# Substitutions in a three-helix minibinder against a Gcp-like domain-containing protein

The residue that stands out at this site is an aspartate: an acidic side chain that shares its patch of the target with isoleucine, leucine, proline and phenylalanine. A binder that covers this patch must bury greasy surface without ignoring the charge in its midst. The target is a Gcp-like domain-containing protein from Candidatus Berkelbacteria, and the sequence used here may be one domain of it. The binder is a 79-residue minibinder.

Target sequence: MKAKIIINTCENPATIKYCKNGELVSLISWDQKKDKADSLILKIDRLLRTKHLTPADVDFEIDEFCPSGSYTGHRIGVSVVNAINFSFGHKKRFSARYGMEPKITKKSSNYRS

Starting design: NYSNYYGLSEEEQRTVRRLKRISKNLLALYRAATIAFIDGELEQNADELSPEEIRELREYRAYLLEELRRTAPELYPYF

Predicted structure:
């Protein structure tokens, strides 16, 4: 498994990068505002079919930090990546983290480890 | 005994394994598993989301569920 698929749905246009042996092989980009419903999952499926890969053959990754951009788009991307990785036995999981902290309830003031 | 750390609980894991046995359609599996993770987001983090963000996640979930009903109805009852 030397292939990676790197997802970015925090920014617009959104991107899918297919990398093999550390080199970018292809880049898919789309306007999330026009194609937002089913575009990510369909584009992943189409990419895998075109490359004759299954999700088990590829590590799906996403940058956990969304420094500025779509909060919901980022959460959707993280959910899709985690769902596929889990379904096909990959152990990596990602959390949606934001460059600007969302307003977390102040009741917790701080949490400790 | 696994603790559910961040991904899917044991129950959800069993569901995904069953879905894989029932459906040979990878696209349907991606959609079904994504619904499960969106449900987890909405249950665990709803208070941190704006009404617009919740609406958008619910709209995406509804779209995925409708696609399952049309293209992989055997998976629909699990949601």
């Amino acid at each position: 498994m030397k292939a990676k698929i790197i997802i970015n749905t925090c920014e617009n246009p959104a991107t899918i990068k297919y990398c093999k042996n550390g080199e970018l092989v292809s880049l898919i980009s789309w306007d999330q505002k026009k194609d937002k419903a089913d575009s990510l999952i369909l584009k992943i499926d189409r990419l895998l079919r075109t490359k004759h890969l299954t999700p088990a053959d590829v590590d799906f990754e996403i940058d956990e930090f969304c420094p500025s951009g779509s909060y919901t788009g980022h959460r959707i991307g993280v959910s899709v990546v985690n769902a596929i990785n889990f379904s096909f036995g990959h152990k990596k999981r990602f959390s949606a983290r934001y460059g600007m902290e969302p307003k977390i309830t102040k009741k917790s003031s701080n949490y400790r480890s | 005994n696994y603790s559910n750390y961040y991904g899917l609980s044991e129950e959800e894991q069993r569901t995904v394994r069953r879905l894989k046995r029932i459906s040979k359609n990878l696209l349907a599996l991606y959609r079904a598993a994504t619904i499960a993770f969106i449900d987890g987001e909405l249950e665990q983090n709803a208070d941190e989301l704006s009404p617009e963000e919740i609406r958008e996640l619910r709209e995406y979930r509804a779209y995925l569920l409708e696609e399952l009903r049309r293209t992989a109805p055997e998976l629909y009852p699990y949601f």

The aspartate is D45 of the target. Around it lie the target's I41, L42, P55, I84 and F88, and the site extends to a small-residue stretch (S79, N82, A83), a basic residue (R75), and a loop carrying A37 and D38. In the starting design, the binder's helix 2 supplies most of the contacts. Its L27 and Y30 cover the D45 patch, R31 forms a salt bridge with the target's D38, A33 lies against A83, F37 reaches S79, N82, A83 and F86, and E41 forms a salt bridge with R75. Helix 3 adds Y60 and Y63 near A37, while helix 1 and the N-terminal loop reach F86, S87 and S95.

Every structure and every change in binding described here is computed; none has been measured. Each round is compared with the parent sequence, meaning the best design so far, and a substitution is carried forward only if it improves on that parent.

## 1. Y60F

Y60F, in helix 3 of the binder, makes predicted binding far stronger, and it becomes part of the parent sequence. Y60 rests against the target's A37 and I76. F60 keeps both and also reaches D38 and V80. Elsewhere, the binder's E53 gains a salt bridge with the target's R75, while L27 loses its contact with I41. Removing the hydroxyl leaves a purely nonpolar ring, which probably suits a surface that includes I76 and V80.

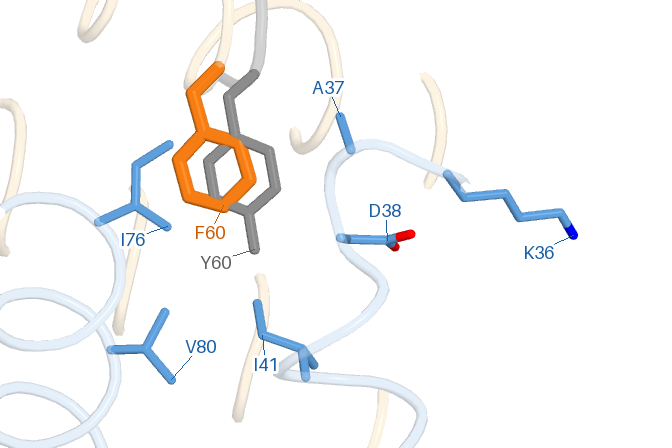
Close-up of Y60F, with the old side chain gray, the new one orange, and target residues K36, A37, D38, I41, I76 and V80 blue. Throughout, dashed lines are the polar contacts of just the one model drawn; the description keeps to bonds found in a majority of the models.

## 2. A33V

With A33V, in the middle of helix 2, predicted binding is far weaker, so the parent sequence keeps A33. Both alanine and valine touch the target's A83, and the direct contact therefore looks unchanged. The differences lie around it: the binder's Y6 picks up R93, but F37 loses S79 and F60 loses D38. Valine is bulkier than alanine, and a likely reason is that there is little spare room beside A83.

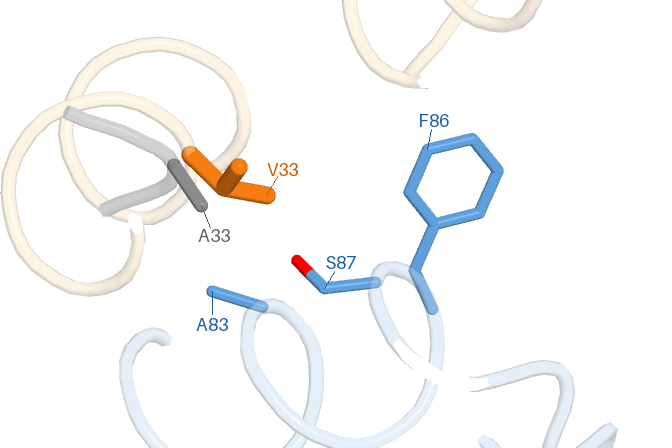
Close-up of A33V, with target residues A83, F86 and S87.

## 3. Y6F/F37Q

This round pairs a substitution in the N-terminal loop, Y6F, with one in helix 2, F37Q. Together they give stronger predicted binding, and both are carried forward. Position 6 has no steady contact with the target before or after. At position 37, glutamine touches the same three target residues as phenylalanine did: S79, N82 and A83. What changes is the chemistry offered to them, since a polar amide may suit S79 and N82 better than an aromatic ring. The two substitutions arrive together, so neither can be credited alone.

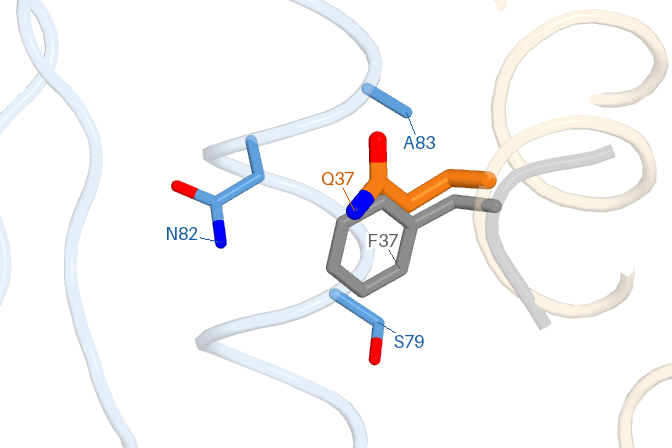
Close-up of F37Q, with target residues S79, N82 and A83.

## 4. Y5P

Y5P, in the N-terminal loop, leaves predicted binding weaker, and Y5 stays. Neither the tyrosine nor the proline holds a steady contact with the target in this comparison, so the contacts do not explain the loss. Proline does restrict the backbone, and a change in how the loop settles is possible, but nothing here confirms it.

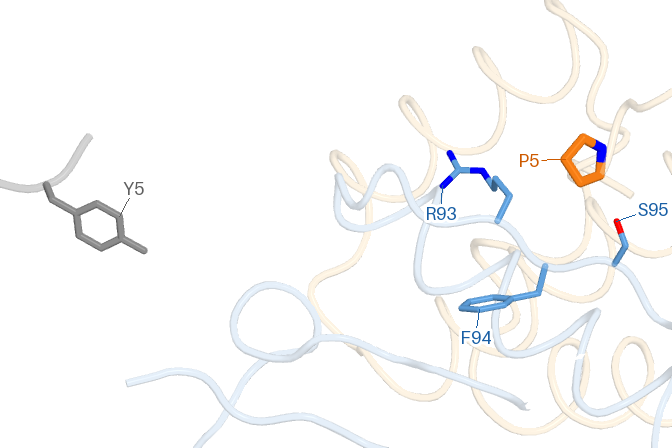
Close-up of Y5P, with the old binder laid onto the new pose and target residues R93, F94 and S95 drawn.

## 5. E41L

Replacing the acidic residue near the end of the helix 2 contact surface, E41L makes for far weaker predicted binding and is not adopted. In the parent sequence, E41 hydrogen-bonds to the target's S79; L41 only grazes that serine. The neighbourhood shifts too. The binder's R17 gains F86 and T34 gains I41, but L57 loses R75 and F60 loses V80. E67 also moves away from the like-charged D38, which ought to help if anything. Leucine has neither the hydrogen-bonding ability nor the negative charge that glutamate offers near the basic R75, and that loss is the likeliest reason.

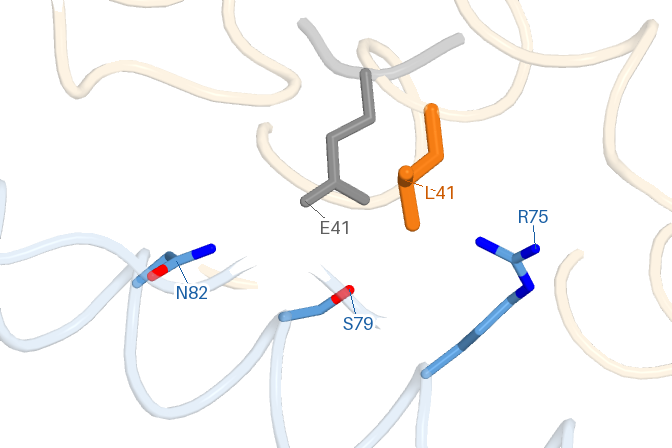
Close-up of E41L, with target residues R75, S79 and N82.

## 6. Y30F

Y30F, at the centre of helix 2, leaves predicted binding about the same, so the parent sequence retains Y30. The tyrosine covers the target's I41, D45, P55, I84 and F88. Phenylalanine keeps all five and adds I44 and L48, yet the wider contact brings no clear gain. The aromatic ring, which both residues share, seems to matter more here than the hydroxyl.

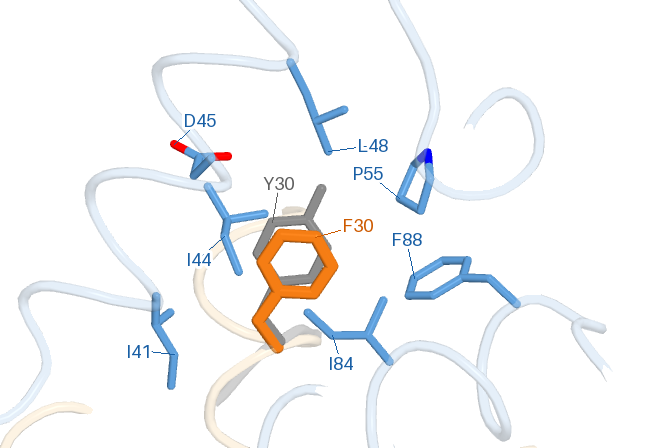
Close-up of Y30F, with target residues I41, I44, D45, L48, P55, I84 and F88.

## 7. L27K

For L27K, also in helix 2, predicted binding is far weaker, and L27 remains. The leucine touches the target's I41, L42 and D45; the lysine keeps only D45. The pose shifts as well, costing E41 its hydrogen bond to S79 and L64 its contact with I41. On charge alone, a lysine beside an aspartate might look attractive. Here it apparently does not repay the loss of a nonpolar side chain against I41 and L42.

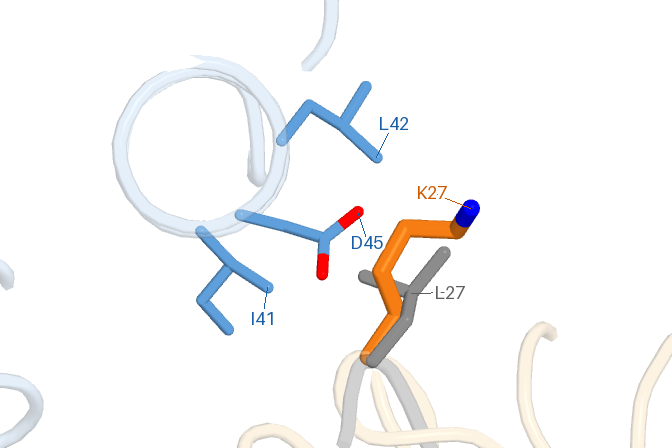
Close-up of L27K, with target residues I41, L42 and D45.

## 8. Y30R/Y63W

Here Y30R in helix 2 is combined with Y63W in helix 3. The pair gives weaker predicted binding, and neither substitution is kept. The binder adopts a different pose in which the two positions change roles. R30 leaves the D45 patch, rests on the target's F86, and forms a side-chain hydrogen bond to the F86 backbone, but it also comes close to R93, which carries the same charge. W63 gives up the parent tyrosine's contacts with A37 and D38 and takes over the patch that Y30 had covered: I41, D45, P55, I84 and F88, with a hydrogen bond to D45. The patch thus still receives an aromatic residue. Repulsion between R30 and R93 may contribute to the loss, but the shares of the two substitutions cannot be separated.

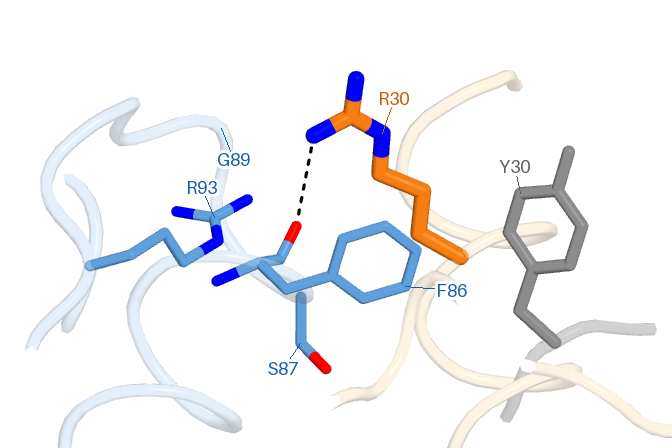
Close-up of Y30R, with the old binder laid onto the new pose and target residues F86, S87, G89 and R93 drawn.

## 9. A33L

A33L returns to the position beside the target's A83, and predicted binding is far weaker; alanine stays. The parent's A33 sits against A83, but the leucine variant yields no pose reliable enough to read contacts from. As with valine at this position, extra bulk is the plausible problem.

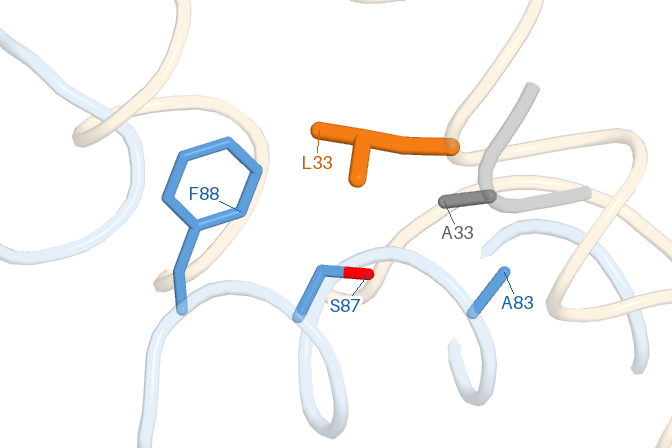
Close-up of A33L, with the variant laid onto the earlier design's pose and target residues A83, S87 and F88 drawn.

## 10. E48L

E48L, at the far end of helix 2, changes predicted binding hardly at all, and the parent sequence keeps E48. Neither side chain has a steady contact with the target. That fits the flat result: swapping an acidic residue for a greasy one matters little where the target is not engaged.

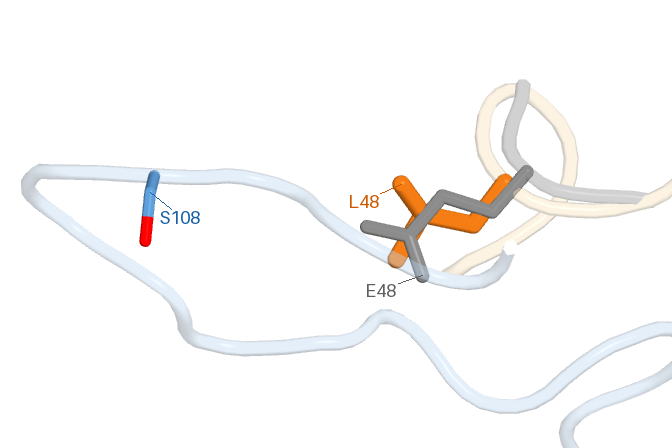
Close-up of E48L, with target residue S108.

## 11. N45H

Predicted binding is stronger with N45H, a substitution towards the end of helix 2, and H45 joins the parent sequence. Neither asparagine nor histidine makes a steady contact with the target, so the interface offers no explanation. The effect may come from within the binder, but the contacts cannot show that.

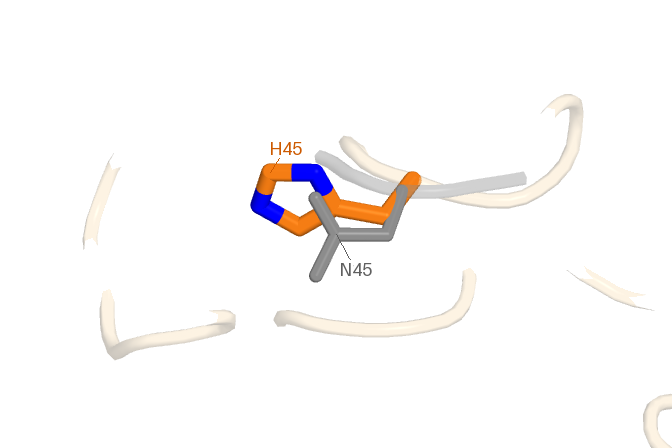
Close-up of N45H, where no target residue is close enough to be drawn.

## 12. Q37M

Q37M tests the helix 2 position that has already gone from phenylalanine to glutamine. Predicted binding is weaker, and Q37 is retained. The glutamine touches the target's S79 and A83, while methionine touches both and N82 as well. More contact does not mean a better result here. Methionine lacks the polar amide, which may be what suits this serine- and asparagine-containing surface.

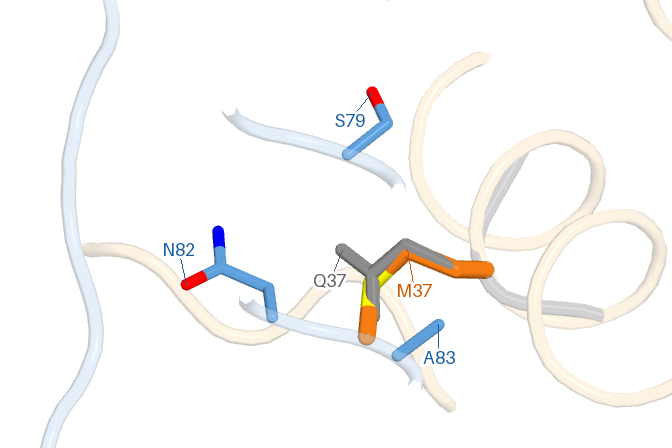
Close-up of Q37M, with target residues S79, N82 and A83.

## 13. E41Q

With E41Q, the helix 2 glutamate becomes its neutral counterpart, and predicted binding is far weaker. E41 stays, along with its hydrogen bond to the target's S79. No trustworthy pose emerges for the variant, so its own contacts cannot be described. Glutamine is close to glutamate in size and can still hydrogen-bond, which points to the negative charge, near the target's R75, as the feature that is missed.

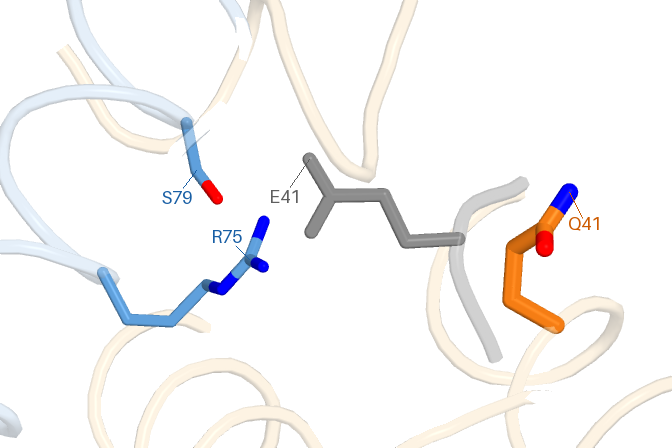
Close-up of E41Q, with the variant laid onto the earlier design's pose and target residues R75 and S79 drawn.

## 14. E41N

E41N also leaves predicted binding far weaker, and the glutamate is again retained. The parent's hydrogen bond to the target's S79 has no readable counterpart, because the model is not confident of where this variant sits. Asparagine is both neutral and shorter than glutamate, so lost charge and lost reach could each play a part.

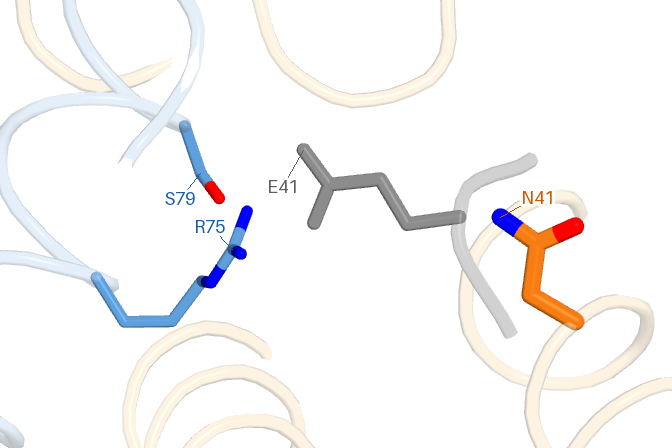
Close-up of E41N, with the variant laid onto the earlier design's pose and target residues R75 and S79 drawn.

## 15. L49M

L49M, in the loop between helices 2 and 3, brings weaker predicted binding, and L49 is kept. The leucine only brushes the target's R75, whereas the methionine makes a firmer contact with it. The contacts therefore point the other way from the outcome and do not explain it.

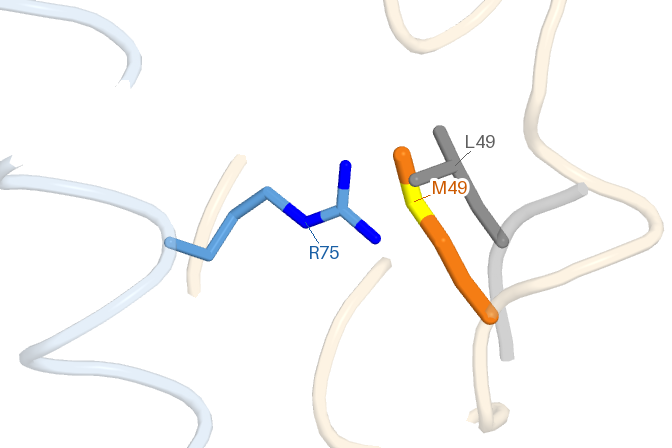
Close-up of L49M, with target residue R75.

## 16. L27Y

L27Y places an aromatic residue where the parent sequence has leucine, and predicted binding is far weaker. L27 stays, touching the target's L42 and D45. The tyrosine variant has no dependable pose to compare. Its larger, partly polar side chain probably fits poorly in a place that a compact nonpolar one fills.

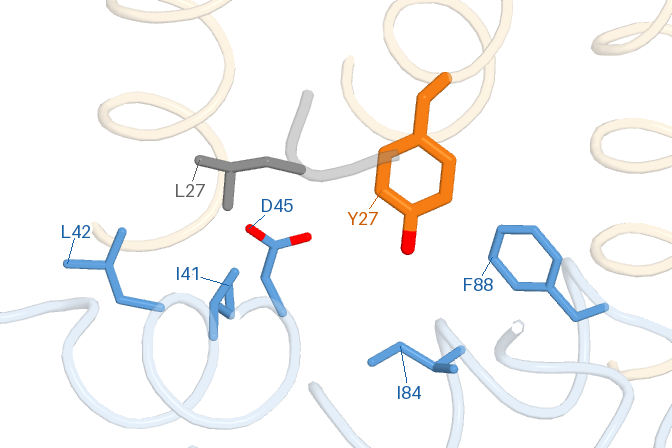
Close-up of L27Y, with the variant laid onto the earlier design's pose and target residues I41, L42, D45, I84 and F88 drawn.

## 17. A28G/Y30F

A28G and Y30F, both in helix 2, are made together, and predicted binding is far weaker; neither is adopted. Position 28 has no steady contact with the target before or after. F30 keeps the tyrosine's contacts with I41, D45, P55, I84 and F88 and adds I44 and L48, while L27 regains I41. The interface thus looks slightly fuller, not poorer. Y30F alone was nearly neutral in round 6, albeit before H45 was present, so suspicion falls on A28G. Glycine makes helices more flexible, which could be costly in the helix that carries most of the interface.

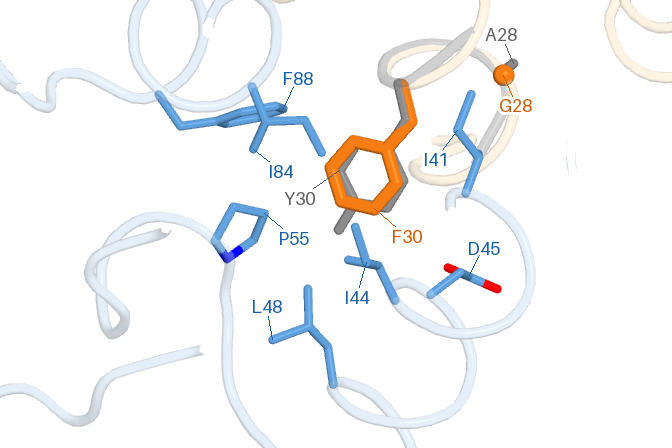
Close-up of A28G/Y30F, with target residues I41, I44, D45, L48, P55, I84 and F88.

## The best design

The best design overall is the parent sequence set in round 11. It differs from the starting design by Y6F, F37Q, N45H and Y60F, and its predicted binding is far stronger than the start's.

Best design: NYSNYFGLSEEEQRTVRRLKRISKNLLALYRAATIAQIDGELEQHADELSPEEIRELREFRAYLLEELRRTAPELYPYF

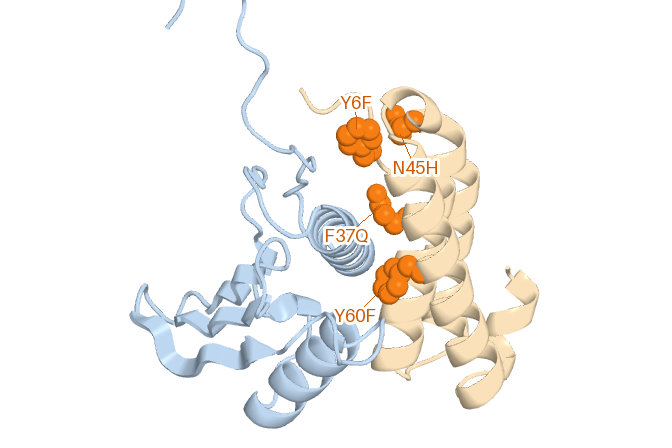
The whole final complex, with the target pale blue, the binder pale orange, and the side chains that differ from the start shown as orange spheres.

## What this target wants from a binder

The predictions favor a binder whose second helix does most of the work. Against the D45 patch, position 27 calls for a compact nonpolar side chain: leucine holds, while lysine and tyrosine both fare far worse. Position 30 calls for an aromatic ring. Tyrosine and phenylalanine are nearly equivalent there, and the arginine variant is weaker, though it was tried only alongside Y63W.

Beside the target's A83, position 33 should stay small, since valine and leucine are both strongly disfavored. Position 37 faces S79 and A83, and glutamine appears to suit it. The evidence is that methionine is weaker, and that the original gain over phenylalanine came together with Y6F. Position 41 needs glutamate: leucine, glutamine and asparagine all lose heavily, which suggests that the acid's charge matters as well as its hydrogen bond to S79.

On helix 3, a phenylalanine at position 60 is favored against A37, D38, I76 and V80. In the final model, the binder's E53 forms a salt bridge with R75, R31 does the same with D38, and Y63 hydrogen-bonds to D38. These pairings match charge and polarity sensibly, but they have not been tested by substitutions of their own.

What to avoid is bulk beside A83, a charged side chain in place of L27, and neutralizing E41. Added contact is also an unreliable guide, as Q37M and L49M both gain it and are still predicted to bind more weakly. Finally, positions away from the target can matter: N45H helps and Y5P hurts, for reasons the contacts leave open.